# Fitting a minibinder to a Cressdnaviricota capsid protein

The target, a capsid protein from Cressdnaviricota sp.: MPRRYYKRARTARKKYSIQQKAVSFEATASATTQVEIVPATTVEGMRKVKHITVSCASSDEYSIYWAIVYVPQGTTPGVLNIATSGADTSLYEPNQFVMNCGVCDPSAGPIRFYSPIARNLNDGDRIILLISHRASVSPRIDALVRYAITY

The starting 93-residue minibinder: SLYEMYREVIIDLLRMIYRDKGYTAEVRILDRDGNRFLVEADVRDLDTGEYVTVIYYLVEVELLEVSEYNTIFLIFLDDPYYEEDYYPFKDYQ

In silico complex, binder last:
Amino acid sequence: MPRRYYKRARTARKKYSIQQKAVSFEATASATTQVEIVPATTVEGMRKVKHITVSCASSDEYSIYWAIVYVPQGTTPGVLNIATSGADTSLYEPNQFVMNCGVCDPSAGPIRFYSPIARNLNDGDRIILLISHRASVSPRIDALVRYAITY
Amino acid sequence: SLYEMYREVIIDLLRMIYRDKGYTAEVRILDRDGNRFLVEADVRDLDTGEYVTVIYYLVEVELLEVSEYNTIFLIFLDDPYYEEDYYPFKDYQ
């Protein structure tokens, strides 16, 4: 028997804000490309950002190294260390605020850069996607950025 | 399509909510009435994959456009319903 539904008085609905942004950038050969995914703002206050997803539809046939980094006001994002010579390297510099990082092969289909980590952003703070690869070309990458934002 | 965009953002939101609690959510849109969606979340433990519950939401999505490069979705979730409740799009919502 379906139980007769009783209607609980609604006191408040939970409200969520999801921001979505299309970005296009050139992943420069032999360099770390910086892509601003959560920009600084001029509006005073704190923003809480989490669950950042960057989805790409590139058809390139080489590995892409990536990091999502929190960049406090007055600091600069670092670089992705992918070995050019020598034995080993760390993918990110130790003094960076890395939210997540990894390596992907976009030729295997749609790719996704993801970070579940929440960051509180003051108005001058940013979140940057770092991109690097070992190919000699500089491909254009079109991506969709999505994240939850609250105050 | 607009429907596919709403579907994707609802799925992402529920996955986010449950991941923050230590769960996974397999999300299905069961029905739609304009910008309101009846949504099923099959909730499992994130680490073990063990079944926890199935939960239902009535979700309303509003599309806002803030600037030329950004879209904002405002998503409203009512209190969840369990499998024993009546279907909420009918007269008992």
């Amino acid at each position: 028997m379906p139980r007769r539904y009783y209607k609980r008085a609604r006191t408040a609905r939970k409200k969520y804000s999801i921001q979505q942004k299309a970005v296009s950038f050139e992943a420069t050969a032999s360099a770390t490309t910086q892509v601003e995914i959560v920009p600084a703002t001029t509006v005073e206050g704190m923003r809480k950002v989490k669950h950042i997803t960057v989805s790409c539809a590139s058809s390139d046939e080489y590995s892409i190294y990536w990091a999502i980094v929190y960049v406090p006001q007055g600091t600069t994002p670092g670089v992705l260390n992918i070995a050019t010579s020598g034995a080993d390297t760390s993918l990110y510099e130790p003094n960076q605020f890395v939210m997540n990082c990894g390596v992907c092969d976009p030729s295997a289909g749609p790719i996704r850069f993801y970070s579940p980590i929440a960051r509180n952003l003051n108005d001058g703070d940013r979140i940057i996607l770092l991109i690097s690869h070992r190919a000699s070309v500089s491909p254009r990458i079109d991506a969709l950025v999505r994240y939850a934002i609250t105050y | 399509s607009l429907y596919e965009m709403y579907r994707e953002v609802i799925i992402d939101l529920l996955r986010m909510i449950y991941r923050d609690k230590g769960y996974t959510a397999e999300v299905r849109i069961l029905d739609r009435d304009g910008n309101r969606f009846l949504v099923e979340a099959d909730v499992r433990d994130l680490d073990t994959g063990e079944y926890v519950t199935v939960i239902y939401y009535l979700v309303e999505v509003e599309l806002l456009e803030v600037s030329e490069y950004n879209t904002i979705f405002l998503i409203f979730l009512d209190d969840p319903y369990y499998e024993e409740d009546y279907y909420p799009f009918k007269d008992y919502q």

The site is rich in basic residues. Binder strand 4 pairs with the target strand running through K14–Q20, while binder helix 1 lies against target Y16, I18, H51 and R146. All structures and binding effects here come from prediction, with no laboratory measurement. Mutations always refer to the binder, and the starting design is the first lead.

## Strand 4 and the residues beyond it

Y69 grazes target Q20–A22, and F76 rests against target R13 and K15. How is Y69D/F76Y predicted to fare against the start?

Better, and it becomes the current lead. D69 forms a backbone hydrogen bond with target A22, while Y76 keeps the old contacts. Longer strand pairing may help, though neither mutation is tested alone.

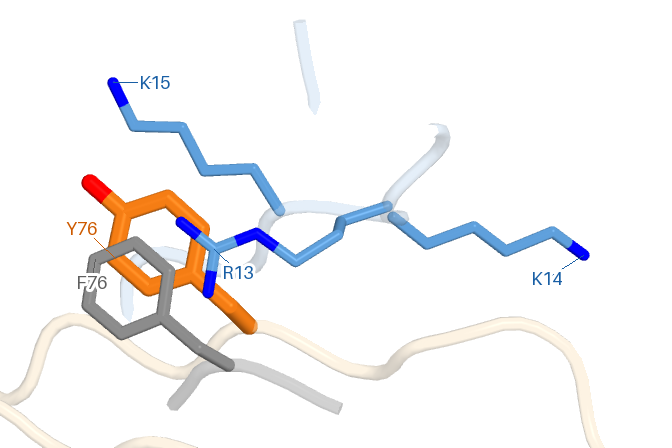
F76Y beside target R13, K14 and K15, with the old side chain gray, the new one orange and target residues blue. Throughout, dashed lines are the polar contacts of just the one model drawn; the text counts only contacts that most of the models share.

D78 forms a salt bridge with target R13, and P80 brushes target R8. Is D78K/P80G expected to bind worse than the current lead?

Yes, far worse. K78 still touches R13, but the bridge is gone and the binder shifts. Reversing a charge beside arginine probably hurts, and glycine may loosen the loop.

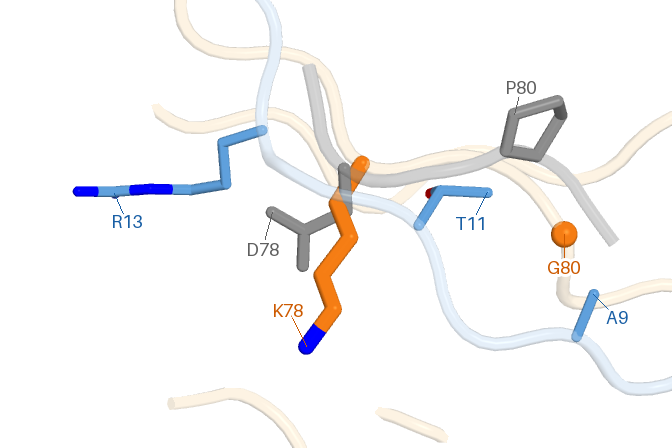
D78K/P80G with target A9, T11 and R13.

E84 has no lasting target contact, while D91 touches target K7. Does E84V/D91E raise predicted affinity?

No, it is comparable, and the lead stays. Neither new residue holds on to the target, suggesting that the K7 contact is dispensable.

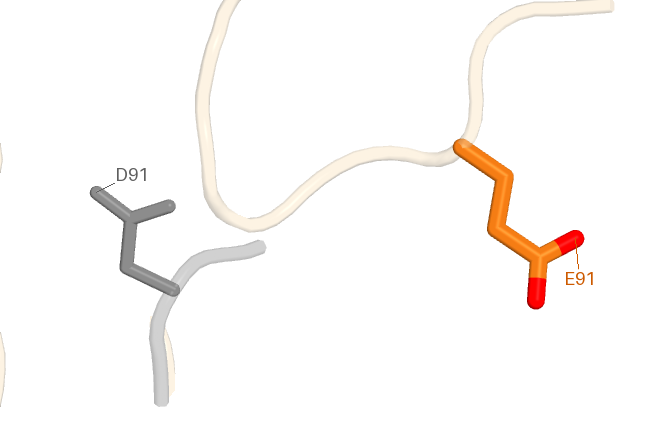
D91E, with no target residue close enough to draw.

L77 pairs its backbone with target K14 and leans on target Y16, while Y87 skims target R4 and Y5. How does L77F/Y87F compare in the prediction?

It fares worse. F77 keeps both interactions and F87 meets target Y6 and R8, but binder Y86 loses Y6. The contacts offer no clear explanation.

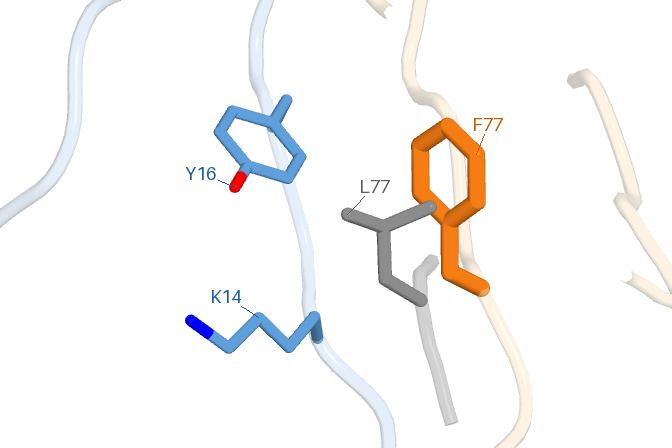
L77F beside target K14 and Y16.

I72 lies against target Q19. Y86 touches target Y6 and K7, hydrogen-bonding to the latter's backbone. Is I72V/Y86F predicted to weaken binding?

No, it binds about equally in the model and is not kept. Valine still reaches Q19, while F86 has no stable contact, so the tyrosine's interactions seem to add little here.

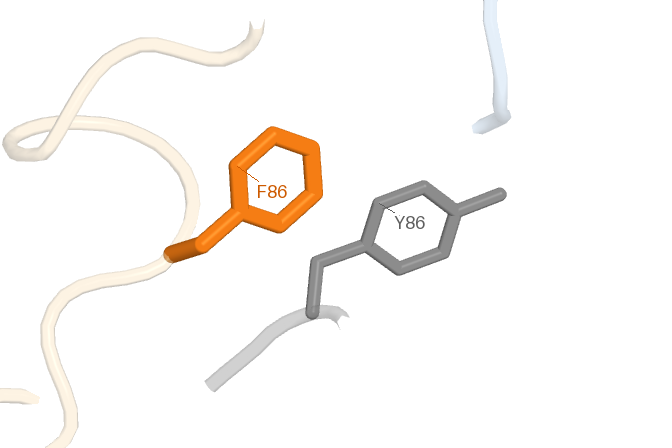
Y86F, with no target residue within drawing range.

## Helix 1 and the paired strand

R19 hydrogen-bonds to target Y114, and L77 meets target K14 and Y16. Does R19S/L77G enhance computed affinity?

No, it is greatly diminished, and the binder cannot be placed with confidence. Serine lacks arginine's reach, while glycine removes a hydrophobic side chain and may destabilize the strand. Either could be responsible.

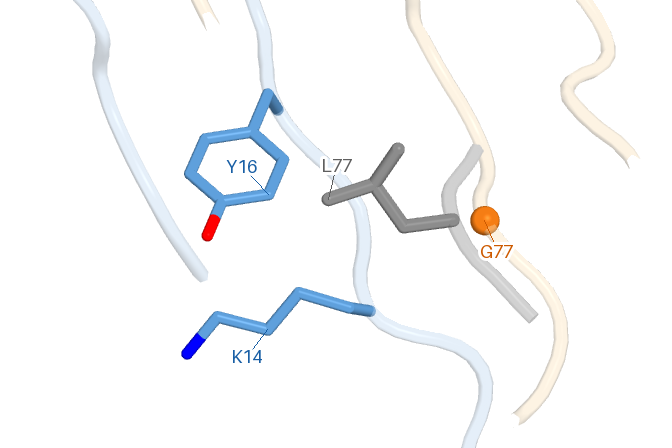
L77G with target K14 and Y16.

D12 now bridges to target R112, and L74 rests on target K15. How is D12A/L74K expected to fare?

Worse. A12 loses the bridge and only grazes target R146, while K74 puts a positive charge beside K15. Repulsion may contribute, as may lost packing by binder L13, M16 and I17.

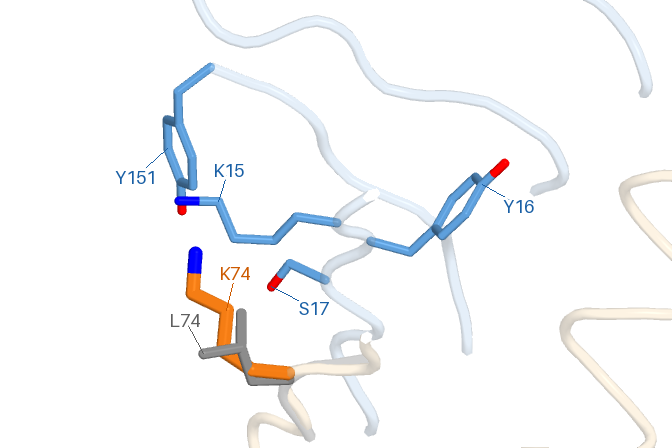
L74K near target K15, Y16, S17 and Y151.

Is D12N/N70S, which changes that same bridging aspartate and an asparagine lightly touching target Q20 and K21, predicted to bind worse?

No, better, and it becomes the current lead. N12 settles against target R146 and S70 against target K21. The binder shifts, and its R19 trades a hydrogen bond with target Y114 for bonds to target T53 and the I52 backbone. This new seating may outweigh the lost salt bridge.

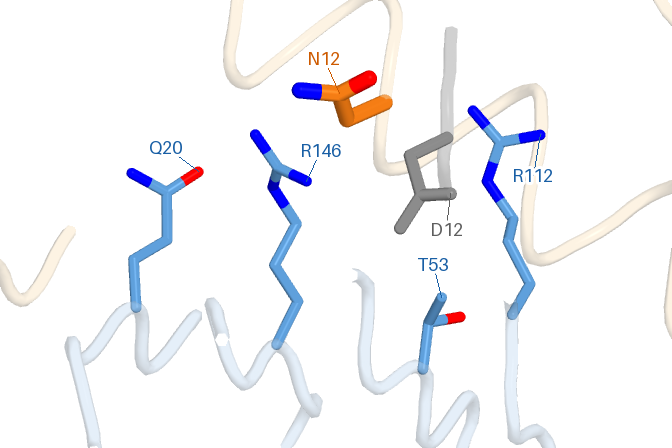
D12N among target Q20, T53, R112 and R146.

L74 contacts target K15, and Y86 now lies along target R4–Y6, bonding to the Y5 backbone. Does L74Y/Y86E improve predicted affinity?

No, it falls. Y74 adds contact with target S17, but E86 finds no steady partner and binder R19 loses target I52 and T53. Since Y86F was tolerated earlier, the bulkier residue at 74 is a suspect, though glutamate may also cost something.

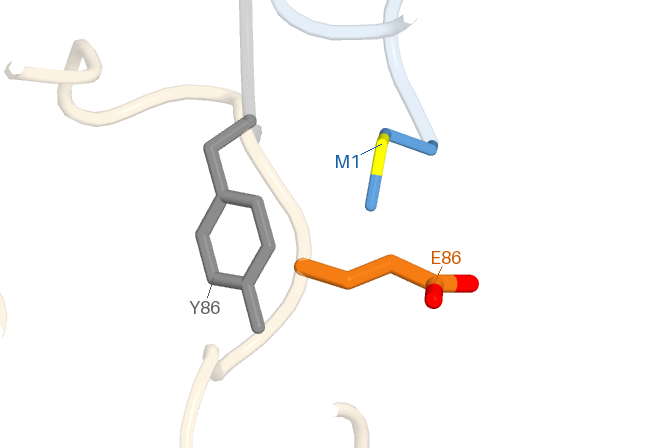
Y86E with target M1.

E8 forms a salt bridge with target R146, and Y76 lies against target R13 and K15. How does E8K/Y76K fare in the model?

Far worse, with no reliable binding arrangement. Both lysines bring positive charge to positions that faced basic residues, making repulsion a likely cause.

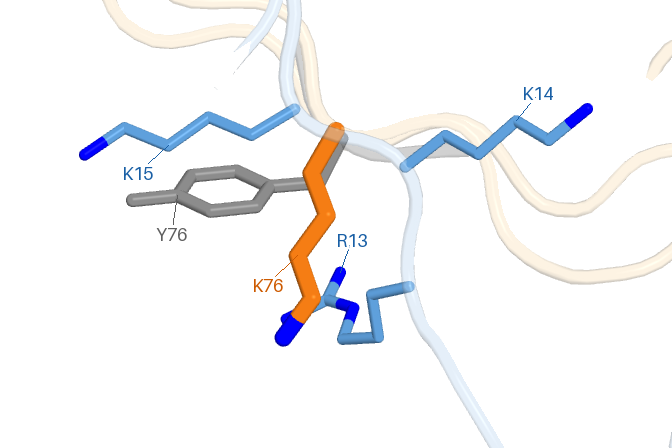
Y76K, overlaid on the current lead's pose, beside target R13, K14 and K15.

N12 touches target R146, while Y76 covers target R13 and K15. Is N12D/Y76T expected to bind worse?

Yes, worse, although D12 bridges to target R112 and R146 and T76 keeps its neighbors. Binder R19 returns to target Y114, abandoning I52 and T53. Aspartate may favor the earlier seating, and threonine offers less surface than a ring.

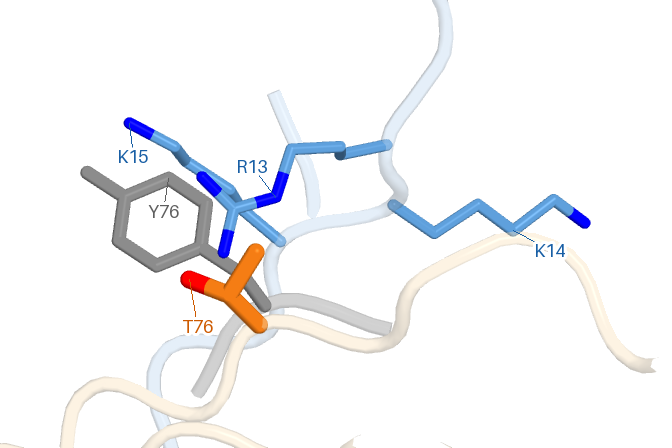
N12D/Y76T's mutation at 76, shown with target R13, K14 and K15.

T71 and F73 pair through their backbones with target Q20 and I18, respectively. Does T71P/F73Y strengthen predicted binding?

No, it weakens it. Both pairings persist, so the cause is unclear. Proline lacks a backbone NH and generally suits strands poorly, but the added hydroxyl at 73 could also matter.

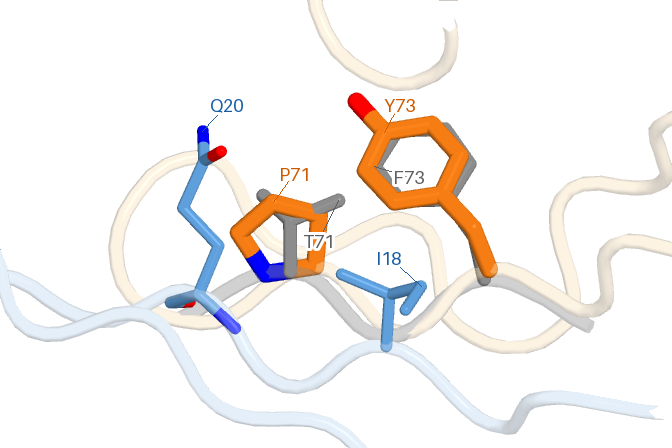
T71P/F73Y opposite target I18 and Q20.

S70 sits against target K21, and L74 against target K15. How is S70N/L74D predicted to compare with the current lead?

It fares worse. D74 gains a salt bridge with K15, but N70 makes only glancing contact, and binder R19 again loses target I52 and T53. Aspartate's poor fit in strands, or the reversal at 70, may cancel the electrostatic gain.

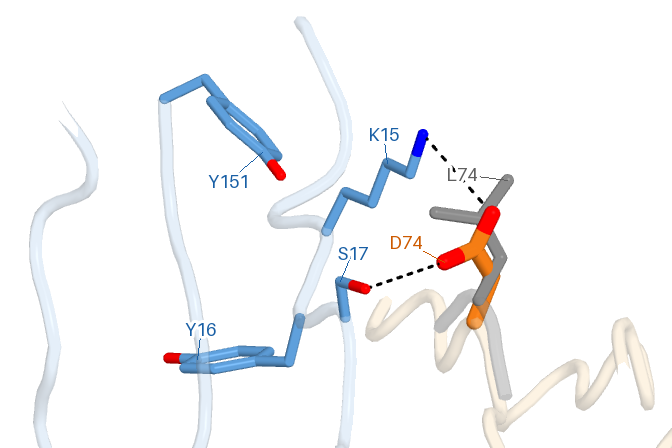
L74D near target K15, Y16, S17 and Y151.

M16 lies against target H51 and R146, while D85 just reaches target R8. Is M16D/D85Q going to bind worse in the prediction?

No, better, and it becomes the current lead. D16 keeps H51 and forms a salt bridge with R146, which binder E8 gives up. Q85 has no persistent contact. The new bridge plausibly drives the gain, perhaps also offsetting binder R19's nearby positive charge, but its effect is not isolated.

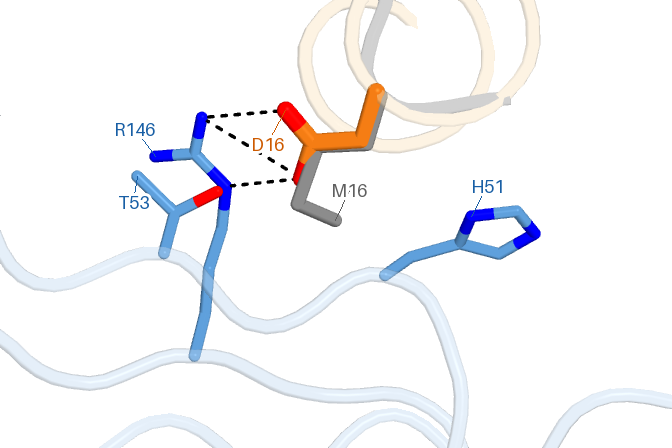
M16D among target H51, T53 and R146.

## The edges of the interface

D20 hydrogen-bonds to target H51 and touches target P116. F73 pairs with target I18 and rests on target Q20. Does D20L/F73M enhance modelled affinity?

No, it drops sharply. L20 keeps only P116, and M73 only the backbone pairing. Binder D16 loses its bridge and R19 its hydrogen bonds. Leucine cannot bond to H51, which may unseat the helix, though losing the ring at 73 could contribute.

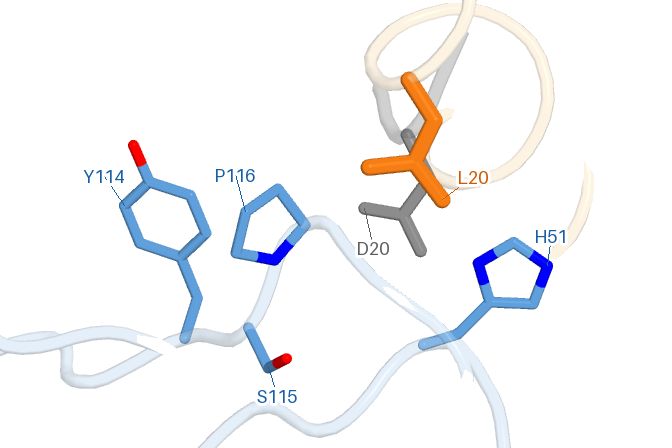
D20L beside target H51, Y114, S115 and P116.

D69 pairs its backbone with target A22, and Y92 has no regular target contact. How is D69L/Y92F expected to fare?

About equally, so the lead stays. L69 retains the backbone bond and F92 remains unengaged, suggesting that charge at 69 is unnecessary.

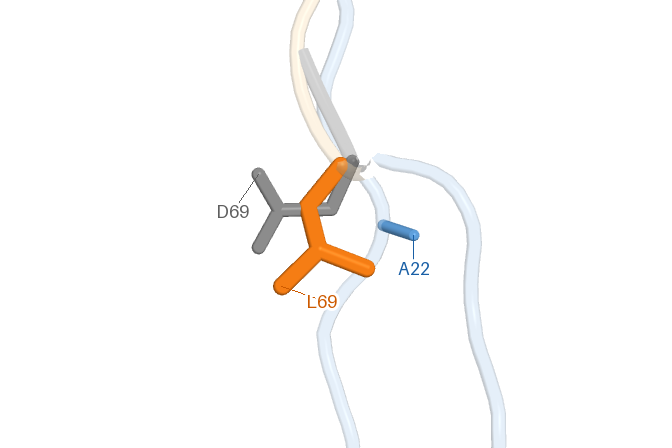
D69L next to target A22.

## What this target wants

The best design carries D12N/M16D/Y69D/N70S/F76Y/D85Q. It is predicted to bind far better than the start, with a confidently modelled interface.

Its sequence: SLYEMYREVIINLLRDIYRDKGYTAEVRILDRDGNRFLVEADVRDLDTGEYVTVIYYLVEVELLEVSEDSTIFLIYLDDPYYEEQYYPFKDYQ

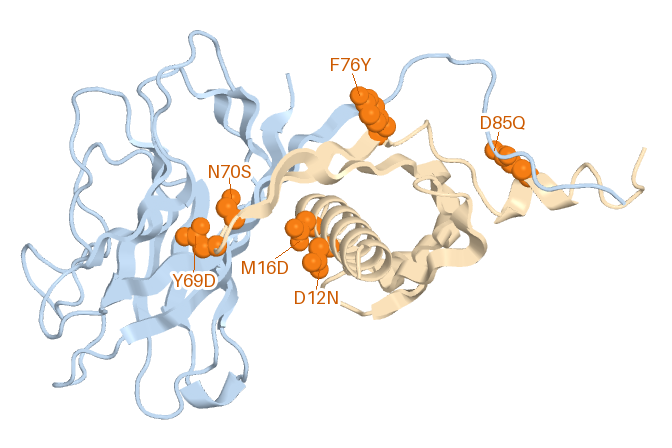
The final complex, with the target pale blue, the binder pale orange and side chains that differ from the start as orange spheres.

Mutations came in pairs, so individual preferences remain inferences. The predictions favor backbone pairing from binder 69–77 along target K14–A22, with T71, aromatic F73 and Y76, leucines at 74 and 77, and a small S70 against target K21.

On helix 1, they favor hydrophobic V9, L13 and I17 over target Y16 and I18. Beside these come neutral N12, acidic D16 facing target R146, a long R19 bonding to target I52 and T53, and D20 bonding to target H51. Binder E60 and D78 supply negative charge for target R13.

Binder positions 69, 72, 84, 91 and 92 tolerate the substitutions tried. The predictions discourage lysines facing the target's basic residues, proline or glycine in the paired strand, and new salt bridges that come at the expense of the helix's seating.